# Varying a nanobody against ribosomal protein uL24

Near the C-terminus of large ribosomal subunit protein uL24 from Nitrosococcus oceani, strands and loops form a surface where hydrophobic side chains lie among charged ones. This is the surface covered by the binder, a nanobody (VHH). All structures and binding outcomes described here come from computation, not measurement.

Target sequence: MRRVRVGDEVIVTAGRSKGKQGKILRILGDERVIVQDVNMVKRHTRPNPTANKPGGIIEREASIHISNVMLYNPATEKGDRIGFRRLEDGRKVRYFKSNDEIIDV

Starting nanobody: EVQLLESGGGEVQPGGSLRLSCAASGFTFSSNAISWYRQAPGKQREWVSVISASGQTDYAESVKGRFTISRDNAKNTLYLQMSSLRAEDTAVYYCAKLTVVRSGTSNGFVYYWGQGTLVTVKP

Residues are numbered sequentially along each chain, without an antibody numbering scheme. Mutations are always in the binder, and each mutant is compared with the working design, the best sequence so far. The starting nanobody cannot be placed reliably on the target, so its contacts are unknown.

## N107L

Leucine replaces the polar Asn107 in CDR3, whose partners are unknown. The predicted effect is negative. The mutant has no reliable placement either, so contacts cannot explain the result.

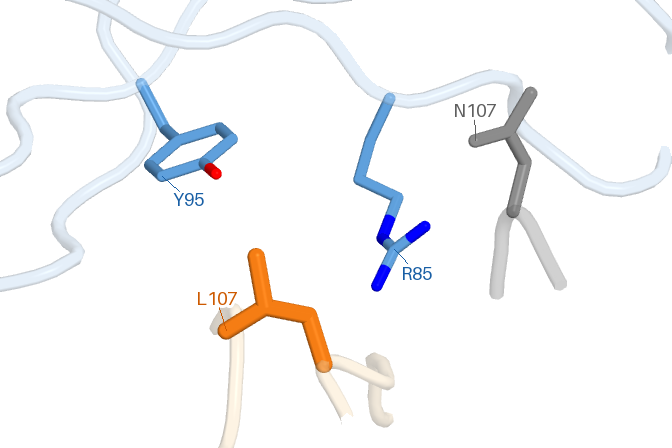
N107L near target Arg85 and Tyr95, with the old binder laid onto the new pose, the old side chain gray, the new one orange and target residues blue. Throughout, dashed lines are the polar contacts of just the one model drawn; the description keeps to bonds found in a majority of the models.

## V100F+S106W

Val100 and Ser106, both in CDR3 and without assigned contacts, become large aromatics. Together they have a negative predicted effect. The added nonpolar bulk leaves the binding mode unresolved.

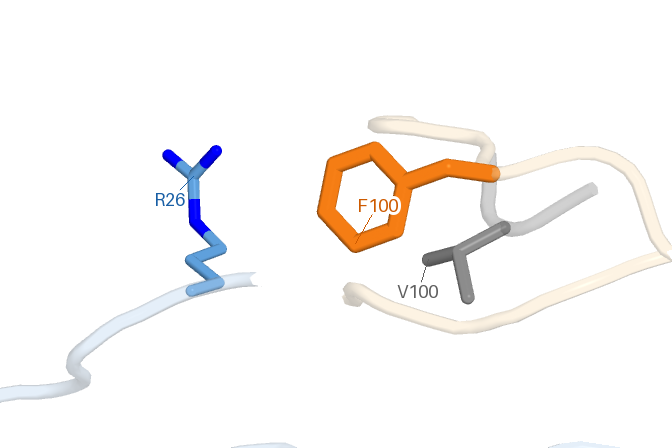
V100F beside target Arg26, with the old binder superposed.

## N32E+N107F

Two asparagines with unknown partners change: Asn32 in CDR1 to an acid, and Asn107 to an aromatic. The predicted effect is negative, with no dependable structure to show why.

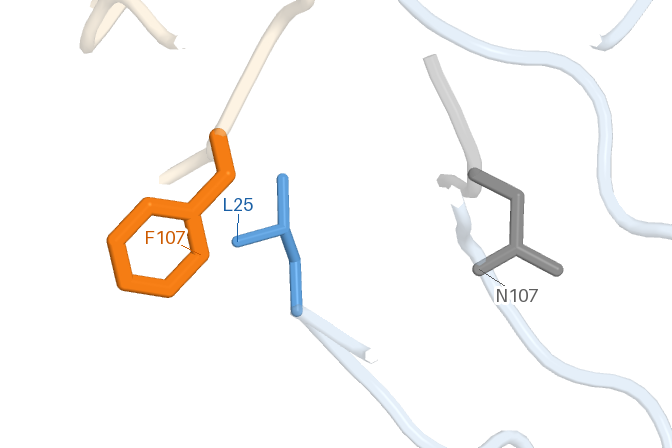
N107F beside target Leu25, with the old binder superposed.

## S31L+S35I+F109L

Two CDR1 serines become aliphatic, and Phe109 in CDR3 loses its ring. None has known contacts. This combination is negative in its predicted effect, and its position on the target stays uncertain.

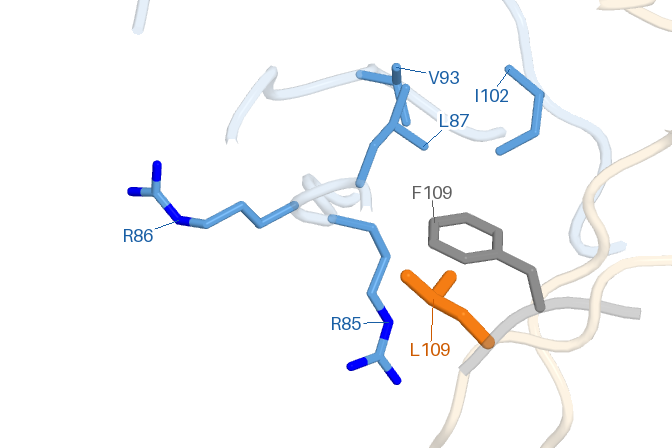
F109L among target Arg85, Leu87, Val93 and Ile102.

## T99K+S106Y+F109M

At three CDR3 positions with undefined partners, this mutant introduces a positive charge, a phenol ring and a flexible thioether. The predicted effect is negative, and no trustworthy contacts emerge.

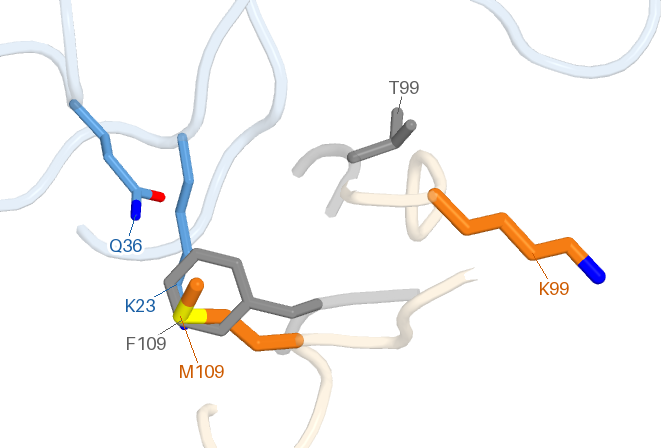
F109M and T99K with target Lys23 and Gln36, the old binder superposed.

## S31Y

Ser31, with no assigned partner, becomes tyrosine, keeping a hydroxyl but extending its reach. The mutation has a negative predicted effect, which the unsettled model cannot explain.

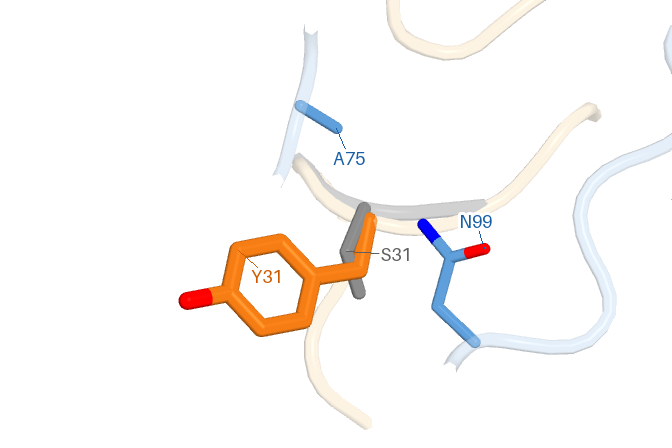
S31Y near target Ala75 and Asn99, with the old binder superposed.

## A33V

Ala33 in CDR1, its contacts unknown, grows into a beta-branched valine. Here the predicted effect is negative, and the binder's placement remains doubtful.

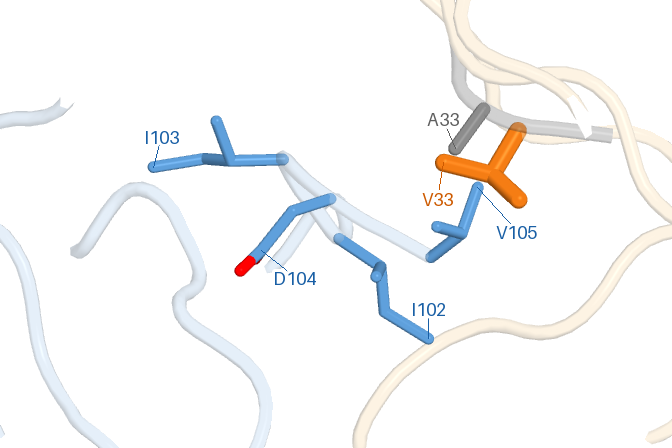
A33V beside target Ile102 through Val105.

## S31W+Q56L+F109D

Ser31 and the CDR2 residue Gln56 become more hydrophobic, while Phe109 becomes an acid. What they originally touch is unknown. The predicted effect comes out negative, without a reliable complex to interpret.

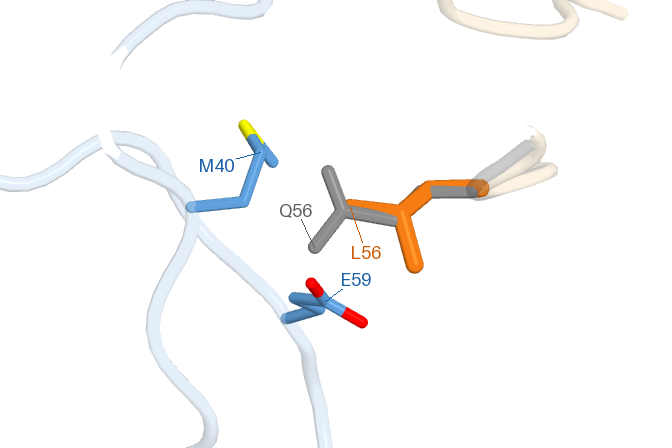
Q56L near target Met40 and Glu59, with the old binder superposed.

## R102Q+N107D

Replacing Arg102 and Asn107, neither with defined contacts, removes a positive charge from CDR3 and adds a negative one. The pair's predicted effect is negative. Repulsion from acidic target residues is conceivable, but no dependable structure supports it.

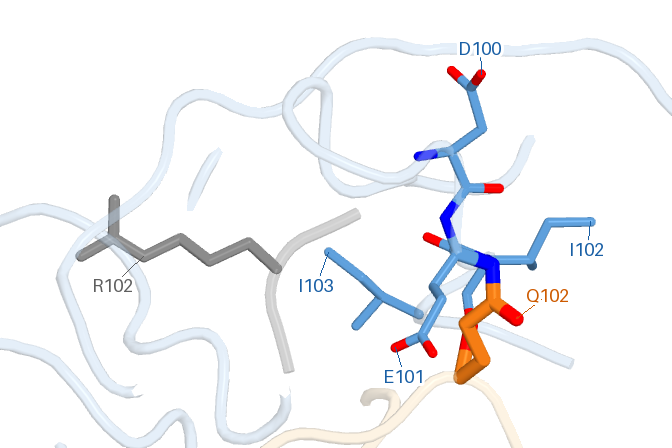
R102Q near target Asp100 through Ile103, with the old binder superposed.

## N32A+A33L+V100L

Asn32 shrinks to alanine while Ala33 and Val100 become leucines, all at positions with unknown partners. The predicted effect is about neutral, and placement stays uncertain. The starting sequence remains the working design.

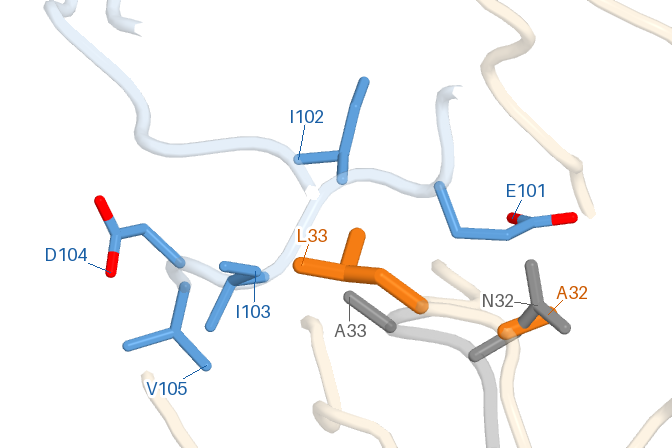
A33L and N32A beside target Glu101 through Val105.

## S31Y+V100L+N107L

Ser31 becomes tyrosine while Val100 and Asn107 become leucines, again at positions with unknown partners. The predicted effect is strongly positive, and this mutant becomes the working design.

The binder now has a defined placement. Its Tyr31 rests against target Pro74 and Ala75, and its Leu100 meets target Tyr95, Asp100 and Ile102. Binder Leu107 also lies against Tyr95 and makes a backbone hydrogen bond to target Arg85.

Aromatic rings pack well on proline, and two leucines can shield a tyrosine ring from water. Yet S31Y and N107L are each unfavorable alone, and V100L has appeared in a neutral combination. The mutations probably depend on one another to hold this arrangement, so none takes sole credit.

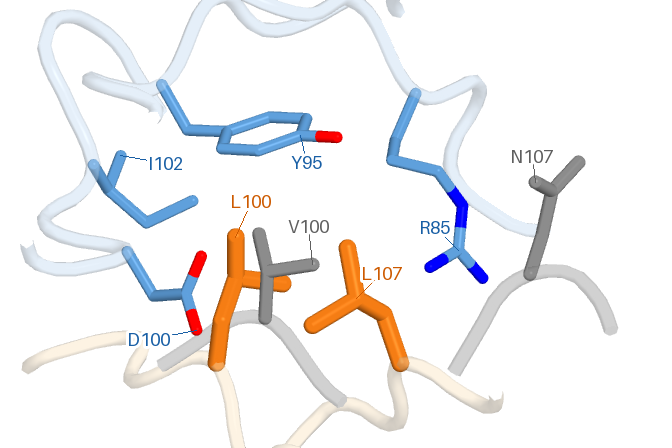
V100L and N107L with target Arg85, Tyr95, Asp100 and Ile102.

## L98M

Leu98 in CDR3, which sits against target Leu87, Ile102 and Val105, becomes methionine. The predicted effect is negative, so leucine stays.

Met98 touches the same three residues. Elsewhere, binder Arg102 and Phe109 gain contact with target Asp100 and Val93, respectively, while binder Gln56 loses target Gly7. These shifts do not explain the result, though methionine's more flexible chain may cost more to immobilize.

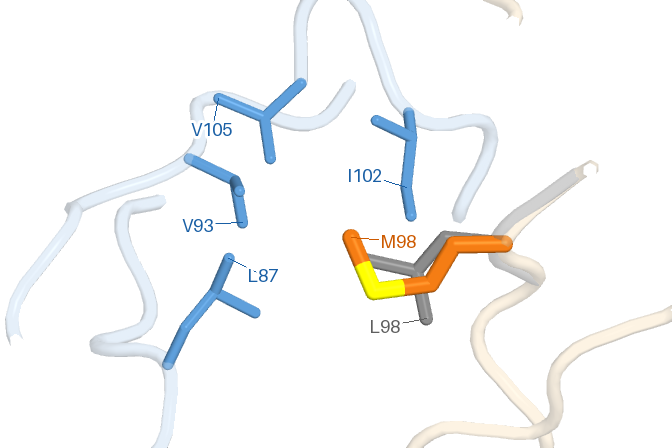
L98M among target Leu87, Val93, Ile102 and Val105.

## A33L

Ala33, which touches target Asp104 and Val105, becomes leucine. A slightly positive predicted effect carries the mutation into the working design.

Leu33 keeps both partners and reaches target Ile102, while binder Phe109 gains target Val93 and Ile102. In exchange, binder Val50 leaves target Val105, and binder Gln56 loses its contact with target Gly7 and its hydrogen bond to Asp8. This trade may explain the small gain. The earlier, unfavorable valine is shorter, but it is also in the starting background, where a combination containing A33L is only neutral.

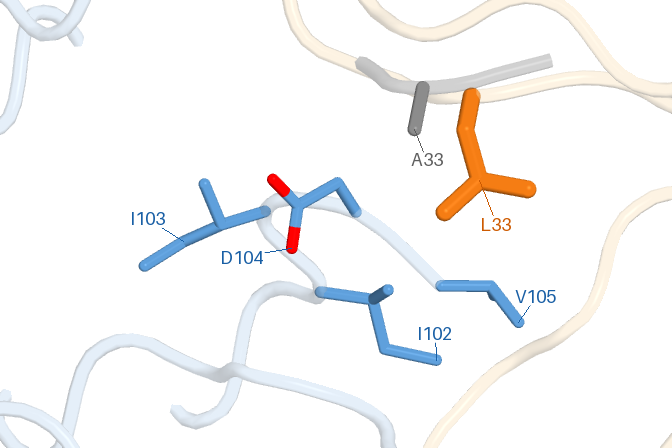
A33L beside target Ile102 through Val105.

## N32S+S52A

Asn32 only grazes target Glu101, and Ser52 in CDR2 brushes target Ile103 and Asp104. Both become smaller. The predicted effect is positive, and both mutations are kept.

Ser32 forms a hydrogen bond to Glu101, while Ala52 settles against Asp104. A short hydroxyl side chain suits a carboxylate partner, and smaller residues may let this target loop fit more closely. Their separate contributions are unknown.

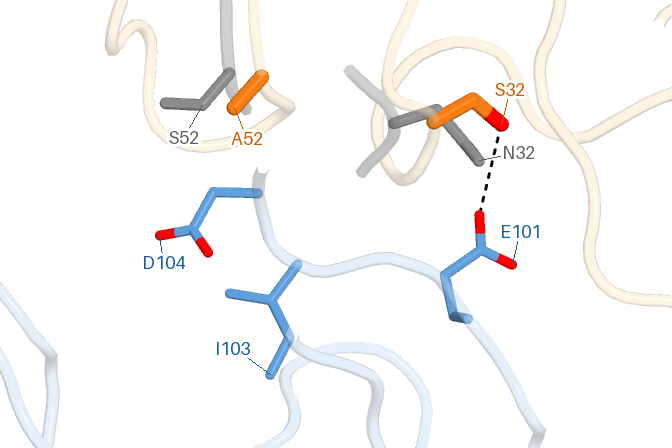
S52A and N32S with target Glu101, Ile103 and Asp104.

## I34M

Ile34 in CDR1, which has no persistent target contact, becomes methionine. The predicted effect is slightly positive, and the mutation joins the working design. Met34 has no steady partner on the target either, so any benefit may be indirect, perhaps through packing beneath the loop.

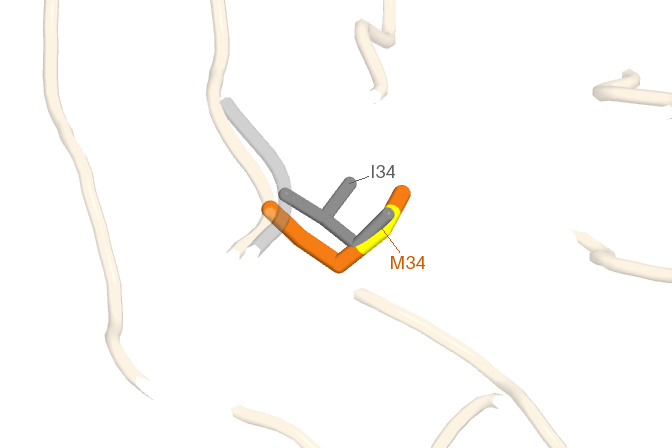
I34M, with no target residue close enough to draw.

## Y31T+T99G+F109V

Three binder side chains shrink. Tyr31 covers target Pro74 and Ala75, Thr99 skims Ile102, and Phe109 spans Arg85, Leu87, Val93 and Ile102. With a negative predicted effect, the mutant is set aside.

Thr31 retains only Ala75, Val109 retains only Arg85 and Leu87, and Gly99 still skims Ile102. Binder Ala52 and Leu107 lose their packing against target Asp104 and Arg85, respectively. New hydrogen bonds join binder Tyr37 to target Arg91 and binder Gln56 to the target's Val6 backbone, and binder Leu100 picks up target Asp100. These gains apparently cannot offset the lost packing, and glycine may also loosen CDR3.

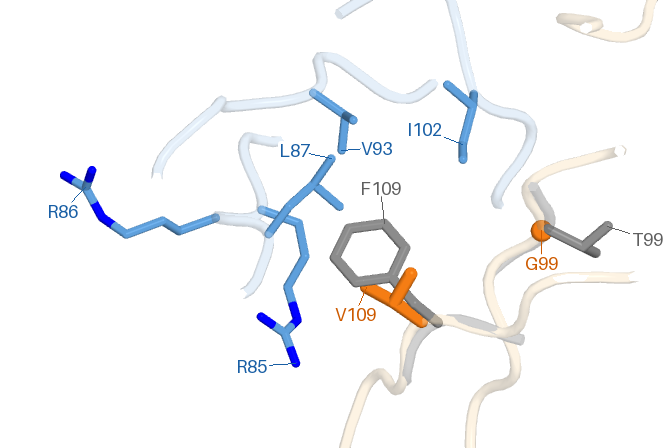
F109V and T99G with target Arg85, Leu87, Val93 and Ile102.

## A52V+T99V+F109W

Ala52, against target Asp104, and Thr99, skimming Ile102, both become valine. Phe109 becomes tryptophan amid target Arg85, Leu87, Val93 and Ile102. The predicted effect is strongly negative, and the working design stands.

The binder can no longer be placed reliably. Larger side chains at 52 or 109 may crowd the interface, but the three mutations cannot be separated.

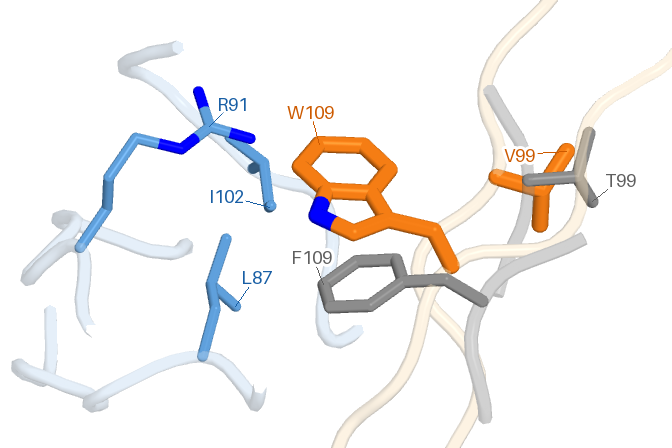
F109W and T99V with target Leu87, Arg91 and Ile102, the old binder superposed.

## The resulting design

The best design carries S31Y+N32S+A33L+I34M+S52A+V100L+N107L. Relative to the start, the predicted effect is strongly positive, and confidence in the modelled interface is moderate.

Final sequence: EVQLLESGGGEVQPGGSLRLSCAASGFTFSYSLMSWYRQAPGKQREWVSVIAASGQTDYAESVKGRFTISRDNAKNTLYLQMSSLRAEDTAVYYCAKLTLVRSGTSLGFVYYWGQGTLVTVKP

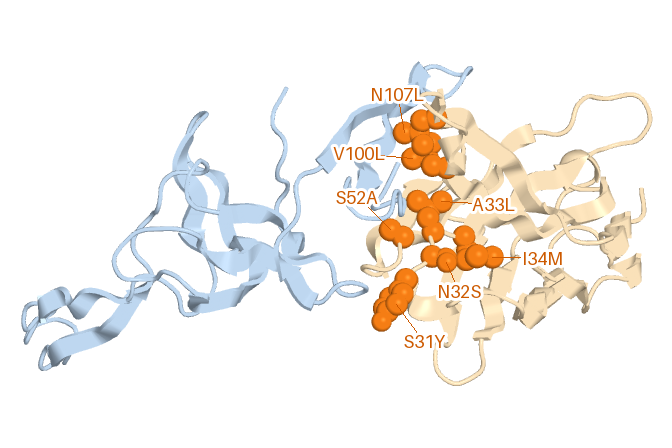
The whole final complex, with the target pale blue, the binder pale orange and side chains that differ from the start as orange spheres.

## What this target wants from a binder

The predictions favor a hydrophobic CDR3 over target Leu87, Val93, Tyr95 and Ile102. Binder Leu98, Leu100, Leu107 and Phe109 provide this cover, with Leu107 adding a backbone hydrogen bond to target Arg85. From CDR1, Leu33 extends the packing to the target's last residue, Val105.

Around this center, they favor an aromatic at binder position 31 against target Pro74 and Ala75, a small hydrogen-bond donor at 32 near Glu101, and a small side chain at 52 against Asp104. Methionine at 34 is slightly preferred. Two unchanged binder residues also take part: Arg102 forms a salt bridge with target Asp100, and framework Trp47 lies against target Arg91.

The predictions disfavor methionine at 98 and every mutant that replaces Phe109, although those mutants all carry other mutations too. They also caution against discarding a mutation after one test, since side chains that are unfavorable alone can belong to a favorable combination on this surface.